# Designing a minibinder for a DUF4760 protein

The target is a DUF4760 domain-containing protein from Enterobacterales.

Target sequence: MSDSAYNIYSLAVSSLAFLLSVYTFFKSRKDIKFAQENASEALRLQHGTIELQIRTGITNARNTINNLTPILTPYLAKKQSGSLSAEESYSLDLLYKTYDSCIEDLLNQYDEACKKYIDGKVDRAMFKETYFHEIKNITSSQDLSSYYNLDATKYTSTLKVRDEWITK

Starting binder sequence: DRELIFLNFAMESDDEAVRESAYRLLNLALENGDDELVDRFLRSFAQSLENGMPFADDAIAFYRDLKPRNPRAKRRRRRSQ

All structures and binding effects described here are computational predictions, not measurements.

## 1. Asn32Phe and Asp34Thr

Introducing Asn32Phe and Asp34Thr into the starting binder is predicted to diminish binding sharply. Asn32, in helix 2, normally hydrogen bonds to the backbone of target Gln80, and Asp34, in the following loop, also bonds to that glutamine. The variant cannot be placed reliably on the target, perhaps because this polar clasp is disrupted. The starting design remains the parent sequence, the base for further mutations.

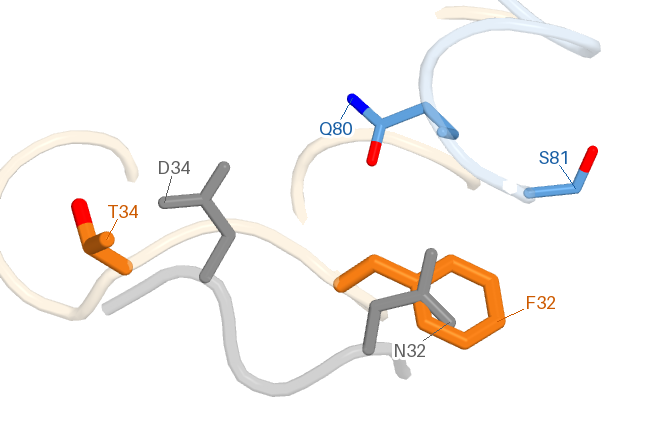
Asn32Phe and Asp34Thr beside target Gln80 and Ser81, with old side chains in gray, new ones in orange and target residues in blue. Only one of the repeated predictions is pictured each time, with dashes for its possible hydrogen bonds; the text follows the consensus of the predictions, so the two can differ.

## 2. Asp34Asn and Gly52Ala

With the loop mutations Asp34Asn and Gly52Ala, computed binding goes down. The first removes the charge from a partner of target Gln80, while the second adds a methyl group where the binder grazes target His133. The variant's placement is too uncertain for contacts to show which change matters.

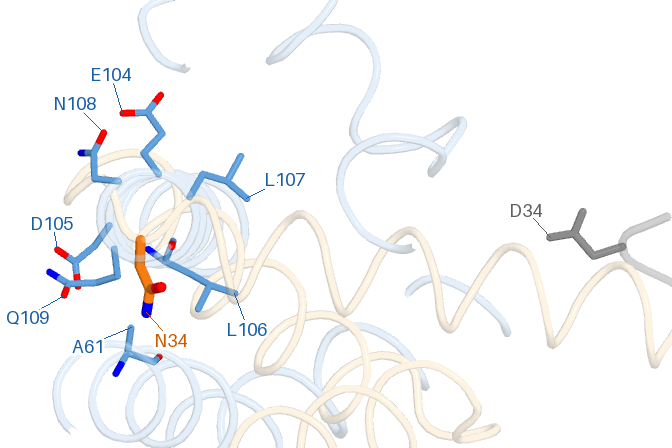
Asp34Asn, with the variant overlaid on the parent's pose and target Ala61 and Glu104 through Gln109 drawn.

## 3. Ile5Val and Phe6Tyr

Ile5Val and Phe6Tyr, both in helix 1, leave computed binding about the same. The smaller valine still reaches target Ile103, Asp143 and Leu144. Tyrosine keeps the ring's place among target Thr69, Leu72, Leu76 and Tyr99 and adds a hydrogen bond to Thr73. Binder Asn51 also gains one to target Ser140, but there is no net benefit, and neither mutation is kept.

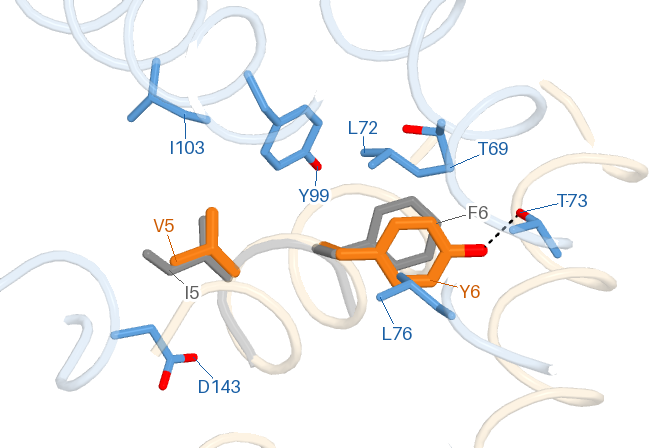
Phe6Tyr and Ile5Val among target Thr69, Leu72, Thr73, Leu76, Tyr99, Ile103 and Asp143.

## 4. Phe9Gln and Arg24Tyr

Together, Phe9Gln and Arg24Tyr are predicted to boost binding greatly. In helix 1, Phe9 lies against target Ile65, Ile103, Leu106 and Leu144, of which glutamine retains only Ile103. In helix 2, Arg24 has no lasting partner, whereas tyrosine rests on target Thr73 and Ala77, and binder Leu25 now meets both as well.

Better packing along helix 2 may outweigh the lost phenylalanine contacts, although neither mutation is tested alone. This variant becomes the parent sequence.

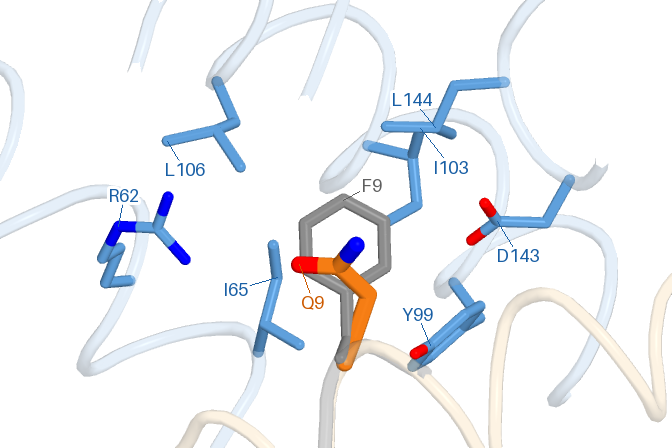
Phe9Gln with target residues including Ile65, Ile103, Leu106 and Leu144.

## 5. Ile5Val and Arg43Ala

Computed binding holds steady with Ile5Val and Arg43Ala. Valine stays against target Ile103 and Asp143 but loses Leu144. In helix 3, position 43 only skims target Gln142 as either arginine or alanine, so the long, charged side chain seems dispensable. The parent sequence is unchanged.

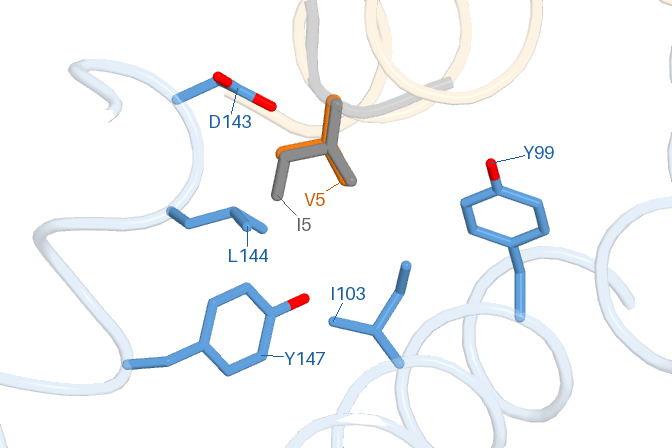
Ile5Val near target Tyr99, Ile103, Asp143, Leu144 and Tyr147.

## 6. Ile5Leu and Asn32Ala

The pairing of Ile5Leu and Asn32Ala is predicted to diminish binding. Leucine keeps isoleucine's contacts and adds target Tyr99. Alanine, however, cannot make Asn32's hydrogen bond to the target Gln80 backbone, and Gln80 also loses its contact with binder Ala29 and its bond to Asp34. Binder Gln47 lets go of the target Gln142 backbone too. Loosening around Gln80 is a plausible cause, though leucine may contribute.

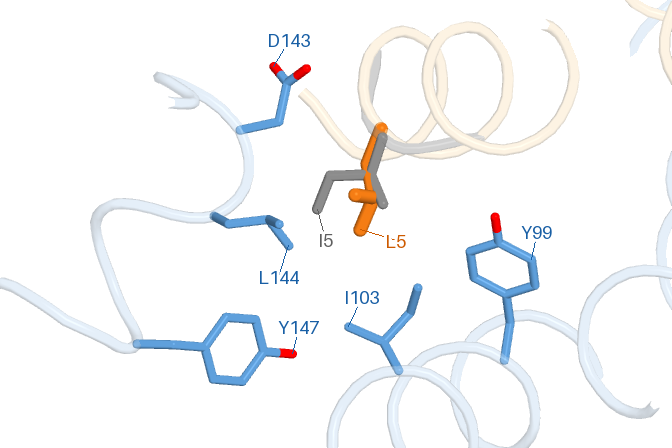
Ile5Leu alongside target Tyr99, Ile103, Asp143, Leu144 and Tyr147.

## 7. Glu3Ile and Val18Asn

Glu3Ile and Val18Asn make little difference to computed binding. Binder position 3 trades a salt bridge with target Lys79 for nonpolar contact with Leu76. In helix 2, Asn18 sits against target Asn66 and Thr69 as valine does, adding hydrogen bonds to Thr69 and the Asn66 backbone. Gains and losses may simply cancel, and the pair is not carried forward.

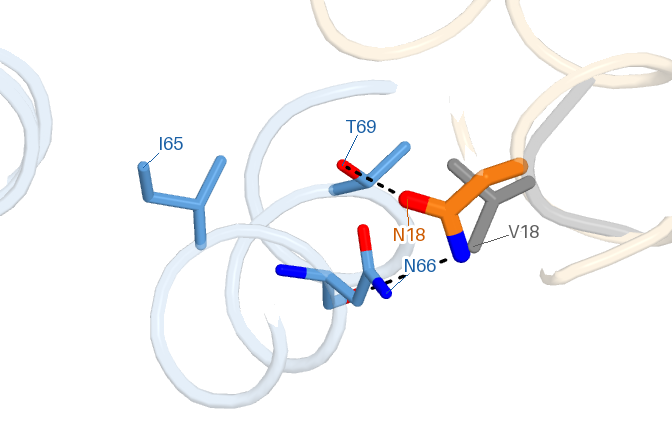
Val18Asn next to target Ile65, Asn66 and Thr69.

## 8. Ile5Gln and Asp14Glu

When Ile5Gln is combined with Asp14Glu, computed binding goes down. Glutamine keeps isoleucine's neighbors and adds target Tyr99, but placing a polar amide beside target Ile103 and Leu144 probably carries a cost in shedding water. Loop position 14 loses only a faint contact with target Asn66, and binder Gln47 loses its bond to the target Gln142 backbone.

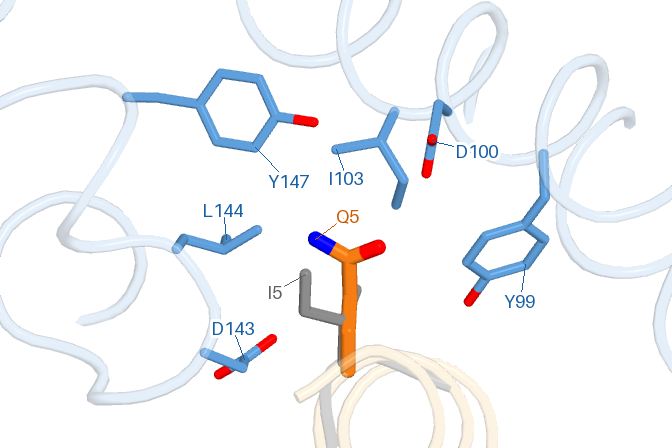
Ile5Gln with target Tyr99, Asp100, Ile103, Asp143, Leu144 and Tyr147.

## 9. Leu4His and Asn8Lys

Leu4His and Asn8Lys, both in helix 1, send computed binding down steeply. In the parent, both residues lean on target Asp143, and Asn8 hydrogen bonds to it. Histidine stays in contact and forms its own bond, but lysine only brushes target Asn137, Ser141 and Asp143. Binder Ser21 and Ala29 also lose contacts. A short, well-placed amide may suit this aspartate better than a long side chain of opposite charge.

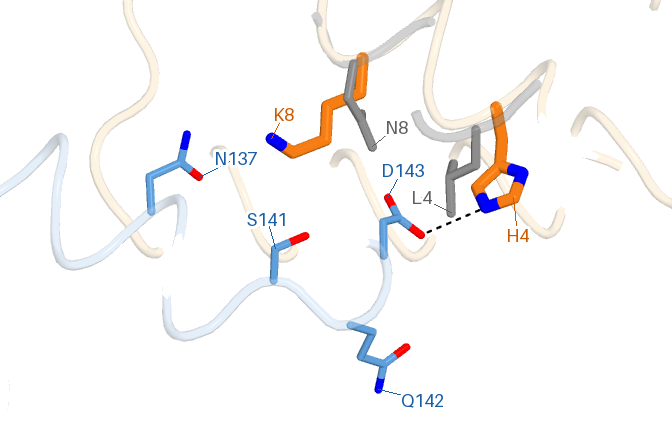
Asn8Lys and Leu4His near target Asn137, Ser141, Gln142 and Asp143.

## 10. Phe6Leu and Arg43Gln

The variant carrying Phe6Leu and Arg43Gln is predicted to diminish binding. Leucine meets the same target residues as the ring: Thr69, Leu72, Leu76 and Tyr99. However, binder Gln9 slips off target Ile103, and binder Ala29 off target Gln80. Since position 43 remains peripheral and accepts alanine in variant 5, the likelier explanation is that leucine fills the ring's space less well.

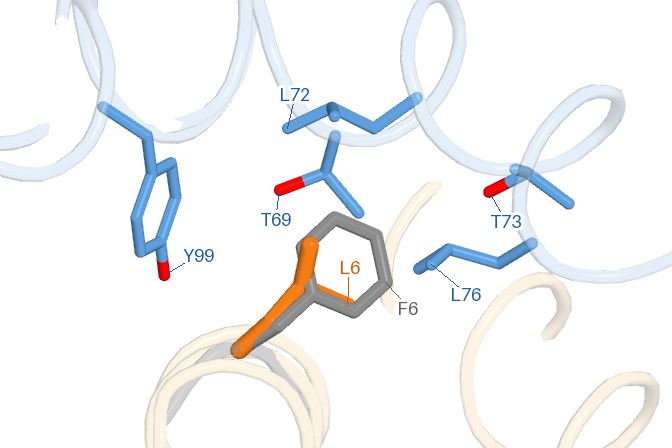
Phe6Leu amid target Thr69, Leu72, Thr73, Leu76 and Tyr99.

## 11. Val18Gln and Leu25Asn

With Val18Gln and Leu25Asn in helix 2, computed binding goes far down. In the parent, Val18 covers target Asn66 and Thr69, while Leu25 covers target Thr73, Leu76 and Ala77. No trustworthy bound arrangement emerges for the variant. Position 18 tolerates an amide in variant 7, so suspicion falls mainly on the loss of Leu25's hydrophobic surface.

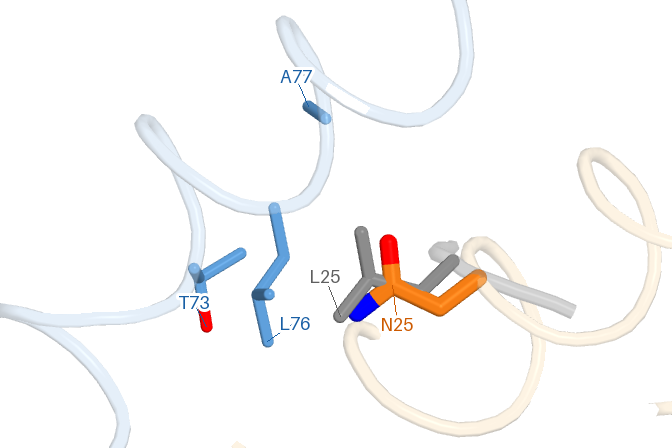
Leu25Asn, with the variant overlaid on the parent's pose beside target Thr73, Leu76 and Ala77.

## 12. Tyr24Phe and Gln47Met

After Tyr24Phe and Gln47Met, computed binding is essentially unchanged. Phenylalanine keeps target Ala77 but loses Thr73, suggesting that the tyrosine hydroxyl is optional. In helix 3, methionine replaces Gln47's hydrogen bonds to the target backbone at Ser140 and Gln142 with packing against Ser141. The exchange appears roughly even, and the parent sequence stays.

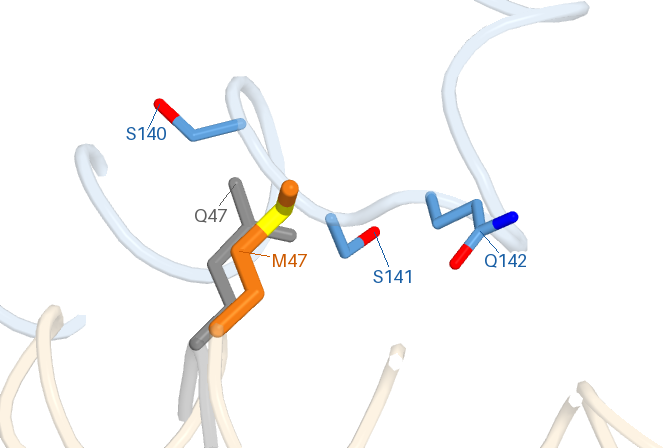
Gln47Met beside target Ser140, Ser141 and Gln142.

## 13. Phe6Leu and Asn51Gln

Combining Phe6Leu with Asn51Gln is predicted to diminish binding severely. In helix 3 of the parent, Asn51 rests against target Lys136 and Asn137, bonds to Ser140, and reaches His133 through a backbone hydrogen bond. The variant's position on the target is uncertain. The drop exceeds that of variant 10, which also lacks the Phe6 ring, hinting that the longer glutamine fits this polar site poorly.

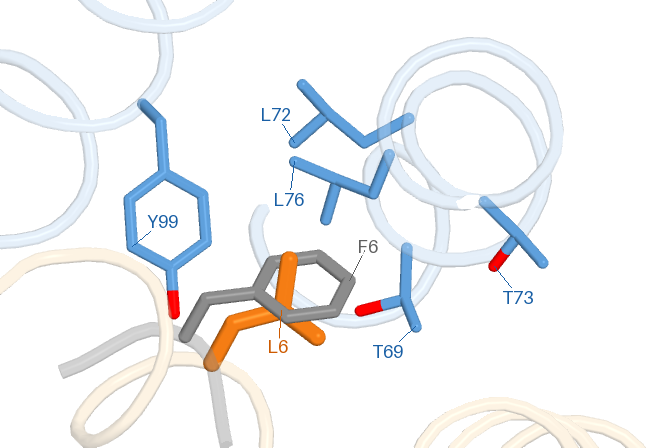
Phe6Leu shown with target Thr69, Leu72, Thr73, Leu76 and Tyr99.

## 14. Ile5Val and Ala46Gly

With Ile5Val and Ala46Gly, computed binding goes up substantially. Valine keeps target Ile103, Asp143 and Leu144, and position 46 in helix 3 has no stable target contact before or after. Elsewhere, binder Glu12 swaps a hydrogen bond to target Asn137 for a salt bridge with Arg62. Binder Ser21 and Ser48 gain hydrogen bonds to target Thr73 and Asn137, respectively, while binder Tyr24 loses Thr73 and binder Gln47 loses its bond to target Gln142.

Ile5Val brings no gain in variants 3 and 5, so glycine, alone or with valine, may let the helices settle differently. This variant becomes the parent sequence.

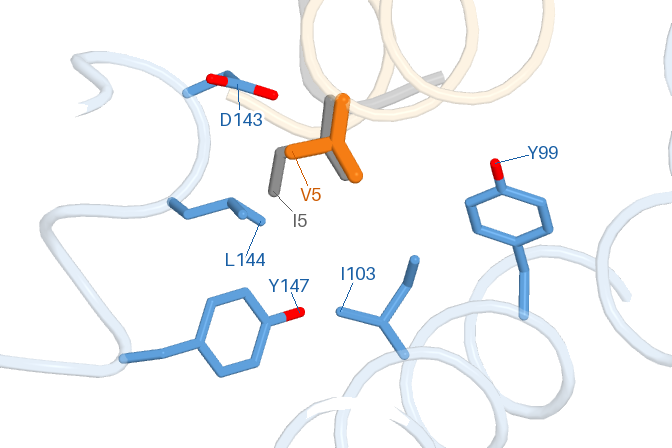
Ile5Val among target Tyr99, Ile103, Asp143, Leu144 and Tyr147.

## 15. Ala10Ser and Ala17Ser

Ala10Ser and Ala17Ser are predicted to diminish binding greatly. Their own contacts do not explain it: with either side chain, position 10 only grazes target Thr69 and position 17 has no consistent partner. Serine favors helices less than alanine and may shift the binder's fold. In keeping with that, binder Val5 loses target Leu144, and the links from binder Glu12 and Ser21 to target Arg62 and Thr73 break.

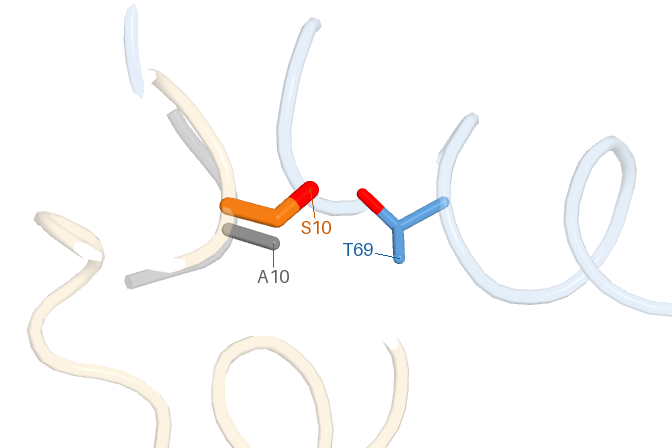
Ala10Ser next to target Thr69.

## 16. Asn32Ala and Arg77His

Asn32Ala and Arg77His take computed binding down sharply. Binder position 77, in helix 5, makes no lasting target contact in either form. Ala32 gives up the hydrogen bond to the target Gln80 backbone, and binder Leu28 loses Gln80 too. The salt bridge to target Arg62 and hydrogen bond to Thr73 also vanish. As in variants 1 and 6, losing Asn32 is a likely contributor.

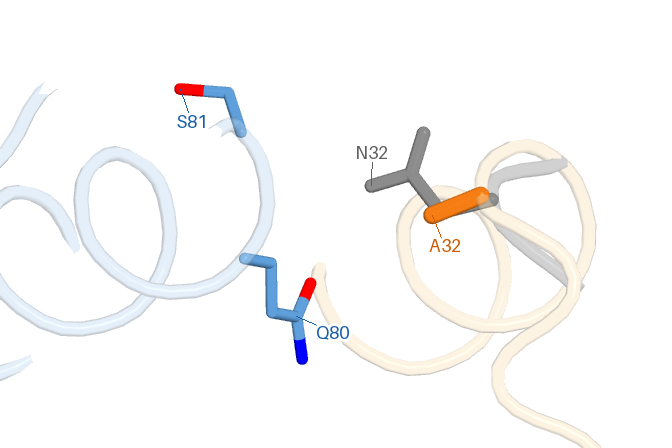
Asn32Ala beside target Gln80 and Ser81.

## What this target wants from a binder

The best design is variant 14, which carries Ile5Val, Phe9Gln, Arg24Tyr and Ala46Gly. Its computed binding is far above that of the start, and its interface is predicted with confidence.

Final binder sequence: DRELVFLNQAMESDDEAVRESAYYLLNLALENGDDELVDRFLRSFGQSLENGMPFADDAIAFYRDLKPRNPRAKRRRRRSQ

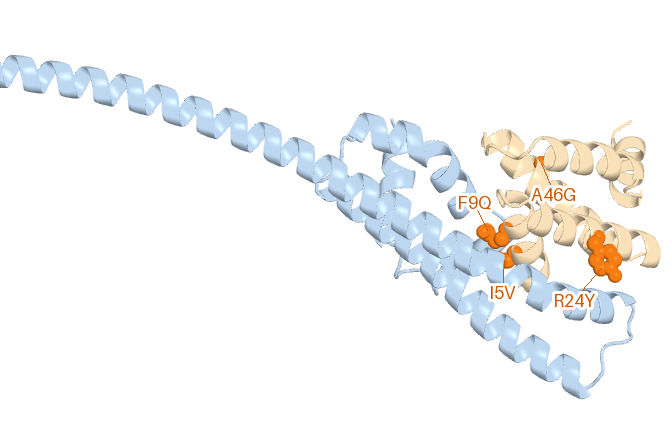
The final complex, with the target in pale blue, the binder in pale orange and side chains that differ from the start as orange spheres.

Because mutations come in pairs, the lessons for single positions are inferences. The predictions favor a nonpolar center: valine or isoleucine at binder position 5 against target Ile103 and Leu144, and an aromatic ring at position 6 against target Leu72, Leu76 and Tyr99. On helix 2, they favor an aromatic residue at 24 and leucine at 25, together covering target Thr73, Leu76 and Ala77.

Around this center, they favor short polar side chains: binder Asn8 for target Asp143, Asn32 and Asp34 for target Gln80, and Asn51 for target Ser140. The best model also has binder Gln9 and Gly46, with Glu12, Ser21 and Ser48 engaging target Arg62, Thr73 and Asn137, respectively. Binder positions 3, 18, 43 and 47 each accept some change.

The predictions argue against polar residues at binder positions 5 and 25, leucine at 6, serines at 10 and 17 together, and replacing the asparagines at 8, 32 or 51. An added hydrogen bond does not by itself guarantee better computed binding.